Q: The target is an Xcc1710-like domain-containing protein from a Gammaproteobacteria bacterium.

Target sequence: MELTKDNSNNNNFIKNYENHIVYIGNSVYKKNIIISRRKIDVWNIIGIESLSIDDFSLILDLNPEIVIVGTGDKFLSPNPEILYNLNNNNIGLEYMITESACKTFNVLLSENRNVVAALYL

Starting antibody Fv, numbered sequentially along each chain: VH: QVQLVESGGGLVQPGGSLRLSCAASGFSLSFLEMSWVRQAPGKGLEWVSAIGGIAGDTYYADSVKGRFTISRDNSKNTLYLQMNSLRAEDTAVYYCARLGGSSYYEELRGVWGQGTLVTVSS VL: QSALTQPASVSGSPGQSITISCTGTSSDVEYLRYVSWYQQHPGKAPKLMIYGDKYRPSGVSNRFSGSKSGNTASLTISGLQAGDEADYYCSSEAYGEPYHVFGTGTKVEIK

A: The structures and binding effects that follow, however believable, are computed rather than measured.

Q: The first variant is H:G52S, with H: and L: marking the antibody's heavy and light chains and target residues left unprefixed. This CDR-H2 glycine has no steady target contact. What happens?

A: Computed binding goes up, and the replacement is kept. The serine only grazes Y95, M96 and S100, but H:I54, H:Y104 and H:Y105 gain hydrogen bonds to the target. Serine may help indirectly by steadying the loop.

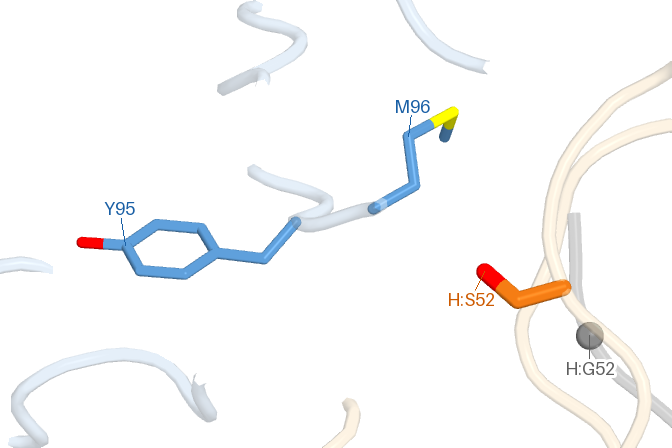
H:G52S beside Y95 and M96, with the old residue gray, the new one orange and the target's residues blue. Only one of the repeated predictions is pictured each time, with dashes for its possible hydrogen bonds; the discussion ignores those that don't recur across predictions.

Q: Next come H:E33V and H:I54Y. The CDR-H1 glutamate makes a backbone hydrogen bond to E94, close to its like charge. The CDR-H2 isoleucine lies against K103, T104 and V107.

A: The pair ranks better and is carried forward. Valine keeps the backbone bond and meets F75, while tyrosine stays on T104 and V107 and hydrogen-bonds to E111. Relief of charge repulsion and a larger side chain on the helix are both plausible causes.

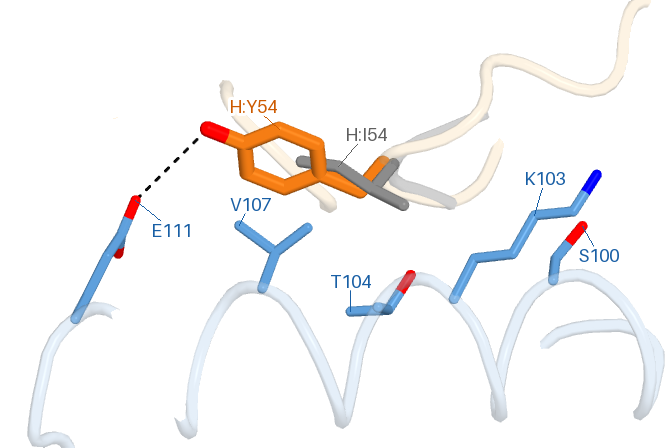
H:I54Y with S100, K103, T104, V107 and E111.

Q: What about H:S102Y with L:K54S? The CDR-H3 serine brushes L83, E94 and Y95, and the CDR-L2 lysine has no lasting contact.

A: This is a predicted gain, and both stay. The tyrosine rests against F75, S77 and P78, while L:S54 remains off the target. The ring probably covers surface that serine cannot reach, though neither replacement is tried alone.

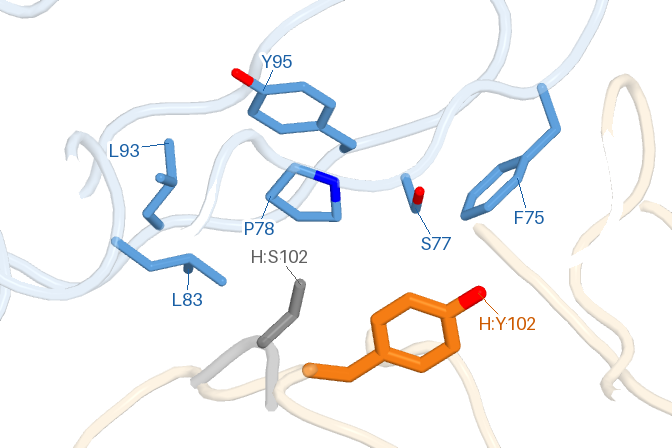
H:S102Y with F75, S77, P78, L83, L93 and Y95.

Q: In CDR-H3, H:Y105 makes only slight contact with N87. How does H:Y105P fare?

A: It ranks far worse than the best design so far. Proline finds no steady contact, and neighboring H:Y104 loses its packing against G92. Proline restricts the backbone and has no amide hydrogen, so it may distort the loop.

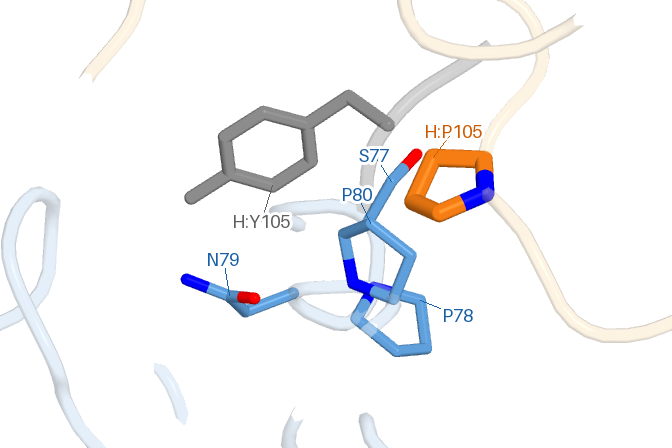
H:Y105P with S77, P78, N79 and P80, the old binder laid onto the new pose.

Q: H:L32, in CDR-H1, sits against E94. What does H:L32N do?

A: It is predicted to weaken binding greatly. No reliable arrangement of the complex emerges, so new contacts cannot be described. Leucine's nonpolar bulk and shape may support the loop in a way asparagine cannot.

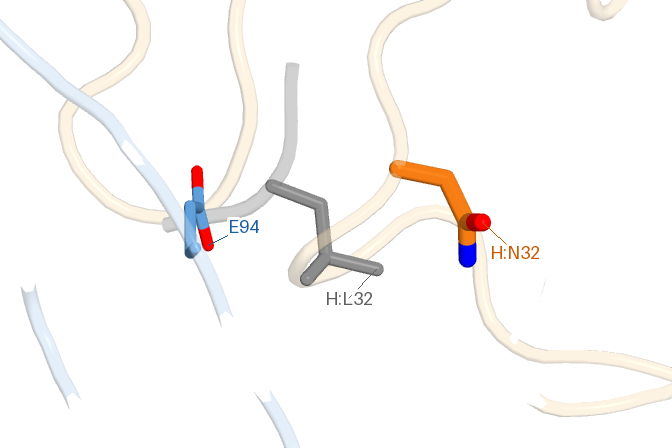
H:L32N beside E94.

Q: And H:L32I, at that same contact with E94, together with L:Y51I, where a framework tyrosine skims Y84?

A: The calculation strongly disfavors them. H:I32 still meets E94, and both L:I51 and H:R109 settle against Y84, so the contacts do not explain the loss.

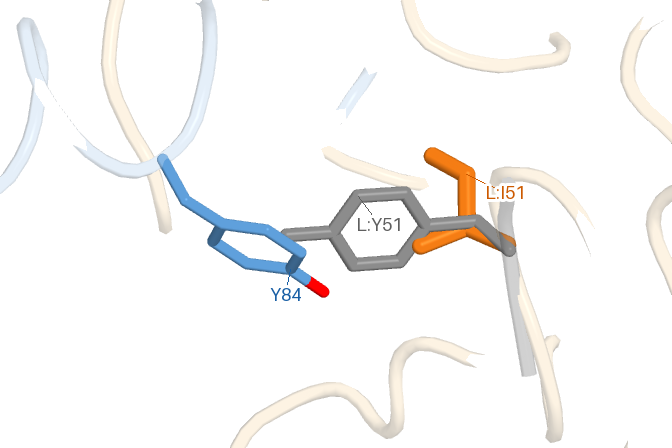
L:Y51I beside Y84.

Q: Now H:L32P replaces the leucine on E94, and L:G52K replaces a CDR-L2 glycine that just reaches P80.

A: Computed binding goes down sharply, with no dependable placement of the antibody. Proline could strain CDR-H1, or lysine could crowd a spot with little room. Their effects cannot be separated.

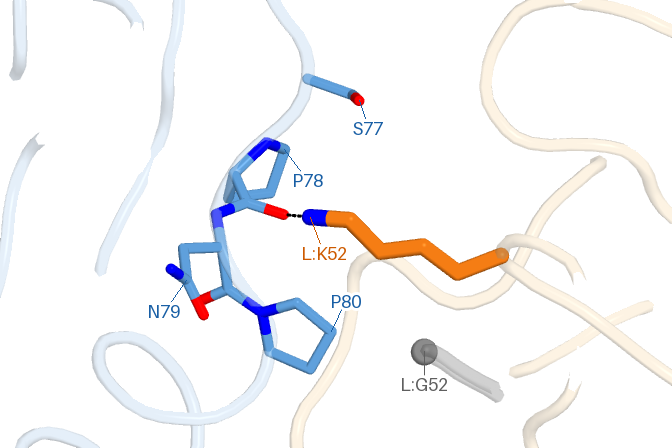
L:G52K with S77, P78, N79 and P80.

Q: What of H:E106S with L:Y99R? The CDR-H3 glutamate lightly touches N87, and the CDR-L3 tyrosine has no steady contact.

A: The calculation favors this variant, which becomes the best design so far. Serine still only brushes N87, and arginine stays off the target. Nearby, however, H:Y104 gains packing with L93, H:Y105 with I91 and L:Y95 with K74. The benefit may come from how the two loops settle.

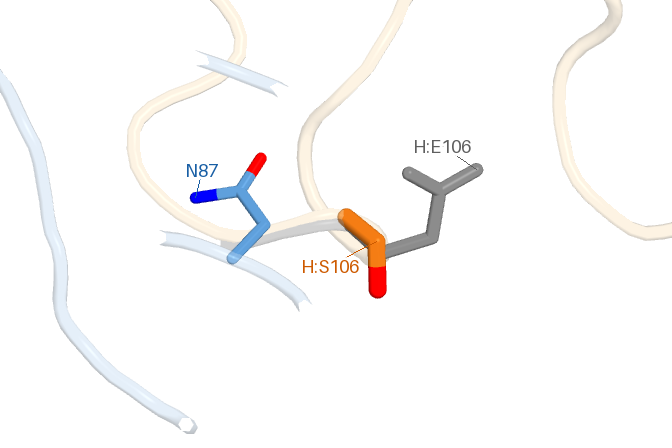
H:E106S beside N87.

Q: L:P98, in CDR-L3, rests on F75. What follows from L:P98M?

A: A predicted loss. Methionine also reaches F75, but H:V33 loses that contact, H:Y104 leaves L93 and L:Y95 leaves K74. Proline's rigidity probably helps hold the surrounding residues in place.

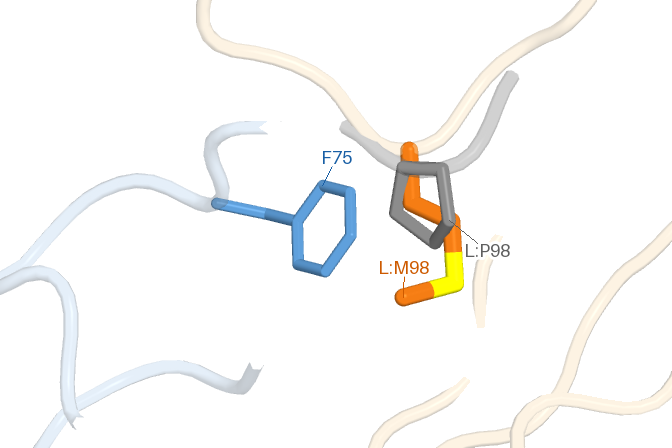
L:P98M beside F75.

Q: Suppose that proline on F75 is changed by L:P98S, along with L:Y55I, whose CDR-L2 tyrosine covers P80 and Y84.

A: The variant ranks much worse. Isoleucine keeps P80 but loses Y84. Serine keeps F75, yet the L93 and K74 contacts vanish as they do with methionine. Losing the aromatic ring and loosening CDR-L3 could both contribute.

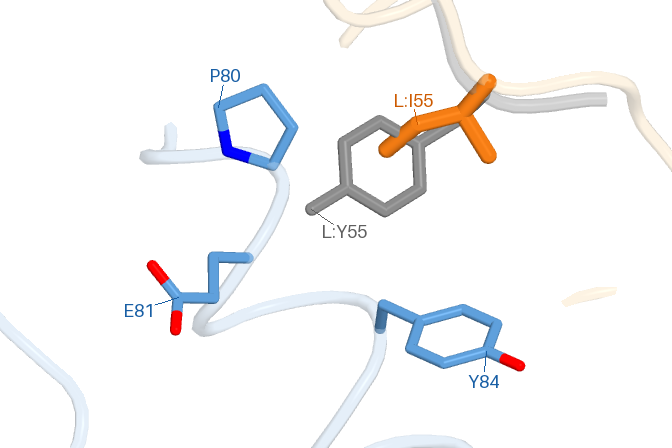
L:Y55I with P80, E81 and Y84.

Q: Then there are H:F31Y and H:Y102W. The CDR-H1 phenylalanine nestles among I68, E94, T104 and L108, and the tyrosine lies on F75.

A: The predicted loss is large. H:Y31 adds I66 and H:W102 adds P78 and E94, but H:Y104 loses its backbone hydrogen bonds to N87 and L93. The bigger rings may displace CDR-H3, and a hydroxyl may be poorly suited to the largely nonpolar patch around H:F31.

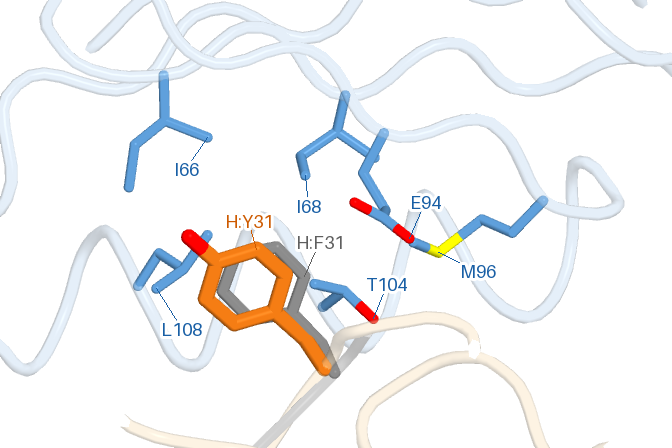
H:F31Y with I66, I68, E94, M96, T104 and L108.

Q: How about H:L32V with H:S52D? The leucine contacts E94, and the serine now grazes F75, Y95 and M96.

A: Together they are predicted to weaken binding substantially. Valine retains E94, and aspartate skims F75, I97 and S100. H:V33 loses F75, H:D57 loses I97, and H:Y104 loses its backbone bond to L93. Aspartate may repel nearby H:D57, but every variant replacing H:L32 ranks far worse, so valine is suspect too.

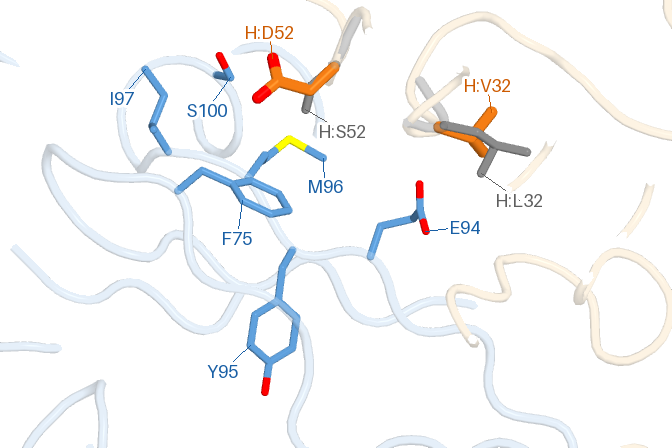
H:S52D and H:L32V with F75, E94, Y95, M96, I97 and S100.

Q: H:R109, in CDR-H3, hydrogen-bonds to N87, and L:G96, in CDR-L3, pairs backbone to backbone with F75. What happens with H:R109L and L:G96A?

A: Computed binding goes down. Alanine preserves the backbone bond and touches K74, but leucine has no steady contact. Hydrogen bonds appear elsewhere, while H:Y104 slips off L93 and L:Y95 off K74. Losing arginine's long polar reach is one possible cause.

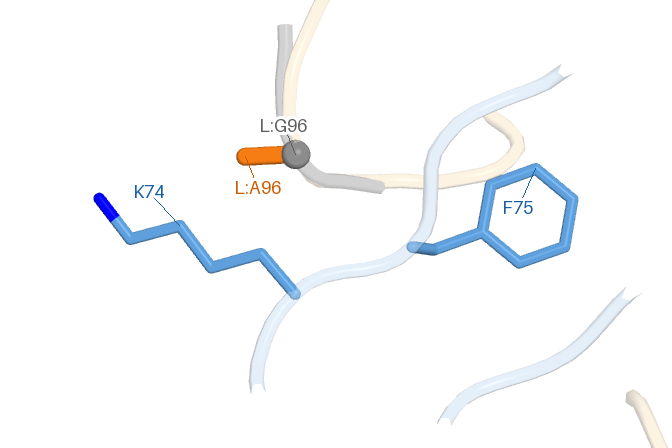
L:G96A with K74 and F75.

Q: Consider H:G53I and H:D57E in CDR-H2. The glycine brushes M96 and T104, while the aspartate lies against I97 and hydrogen-bonds to S100.

A: They are heavily disfavored by the calculation. Isoleucine meets M96, but glutamate loses the hydrogen bond, and H:F31 comes away from I68, E94 and T104. The added bulk may push this side of the antibody out of position.

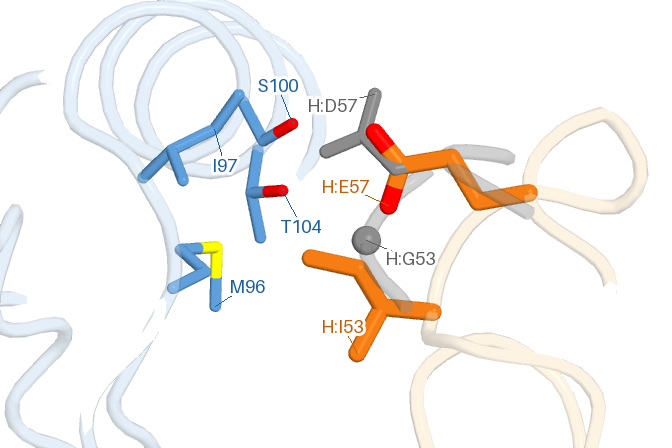
H:D57E and H:G53I with M96, I97, S100 and T104.

Q: And H:Y59I with L:Y34V? The CDR-H2 tyrosine just reaches F75 and I97, and the CDR-L1 tyrosine spans S77, P78, N79 and P80.

A: That brings a large predicted loss. Isoleucine has no steady contact, valine holds only P80, and CDR-H3 loses contacts with N87, L93 and I91. These smaller side chains probably cannot cover what the rings do.

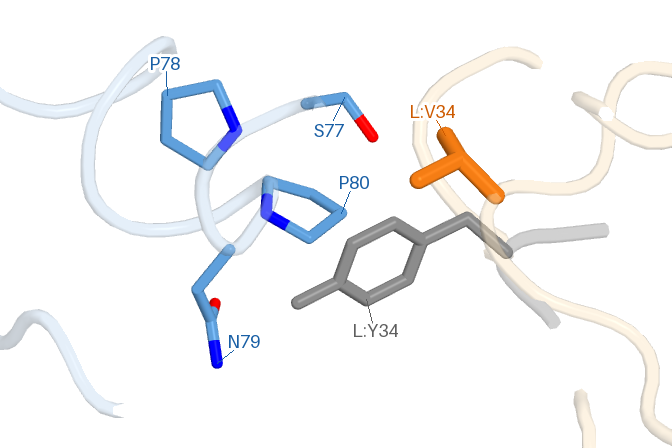
L:Y34V with S77, P78, N79 and P80.

Q: What about H:D57N with L:Y55N? The aspartate engages I97 and S100, and the tyrosine lies over P80 and Y84.

A: The pair ranks far worse and yields no trustworthy model of the complex. Asparagine removes a charge at one site and a broad ring at the other, and either could matter.

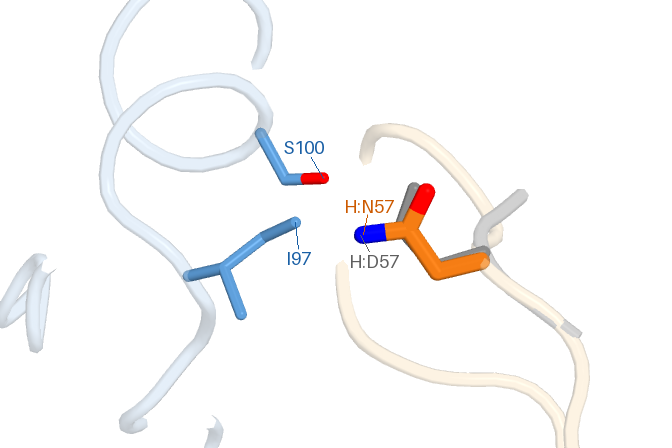
H:D57N with I97 and S100, the variant laid onto the earlier design's pose.

Q: Which design is best overall?

A: The one combining H:E33V, H:G52S, H:I54Y, H:S102Y, H:E106S, L:K54S and L:Y99R. It ranks far better than the start, and its interface is predicted with confidence.

Final sequence: VH: QVQLVESGGGLVQPGGSLRLSCAASGFSLSFLVMSWVRQAPGKGLEWVSAISGYAGDTYYADSVKGRFTISRDNSKNTLYLQMNSLRAEDTAVYYCARLGGYSYYSELRGVWGQGTLVTVSS VL: QSALTQPASVSGSPGQSITISCTGTSSDVEYLRYVSWYQQHPGKAPKLMIYGDSYRPSGVSNRFSGSKSGNTASLTISGLQAGDEADYYCSSEAYGEPRHVFGTGTKVEIK

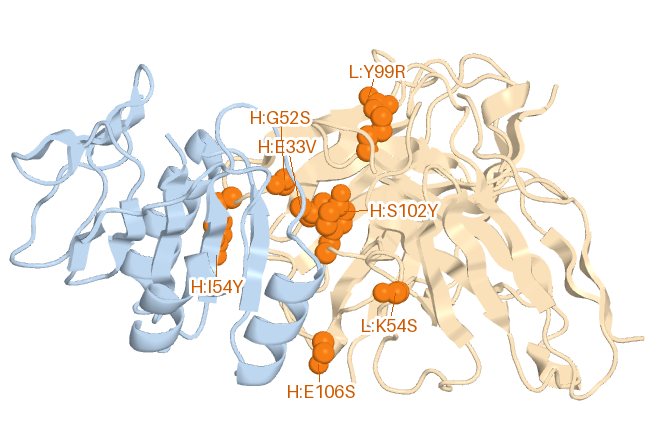
The whole final complex, with the target pale blue, the binder pale orange and side chains that differ from the start as orange spheres.

Q: What does this target want from a binder?

A: The predictions favor aromatic rings across its surface: H:F31 on the patch around I68 and L108, H:Y54 along the helix at T104 and V107, H:Y102 on F75, H:Y104 and H:Y105 around I91 to L93, L:Y34 across S77 to P80, and L:Y55 on P80 and Y84. They also favor leucine at H:32, uncharged valine at H:33, serine at H:52 and proline at L:98.

The modelled polar anchors include H:R98 forming a salt bridge with E94, H:D57 bonding to S100 and H:R109 to N87, and the backbones of H:Y104 and L:G96 pairing with L93 and F75.

The calculation disfavors replacing H:L32 or L:P98 and putting proline at H:105. Paired replacements also caution against shrinking the light-chain tyrosines, enlarging H:F31 or H:Y102, altering H:D57 and crowding H:G53. Extra contacts at one position are no sure route to a predicted gain, especially when H:Y104 loses its hold on the target.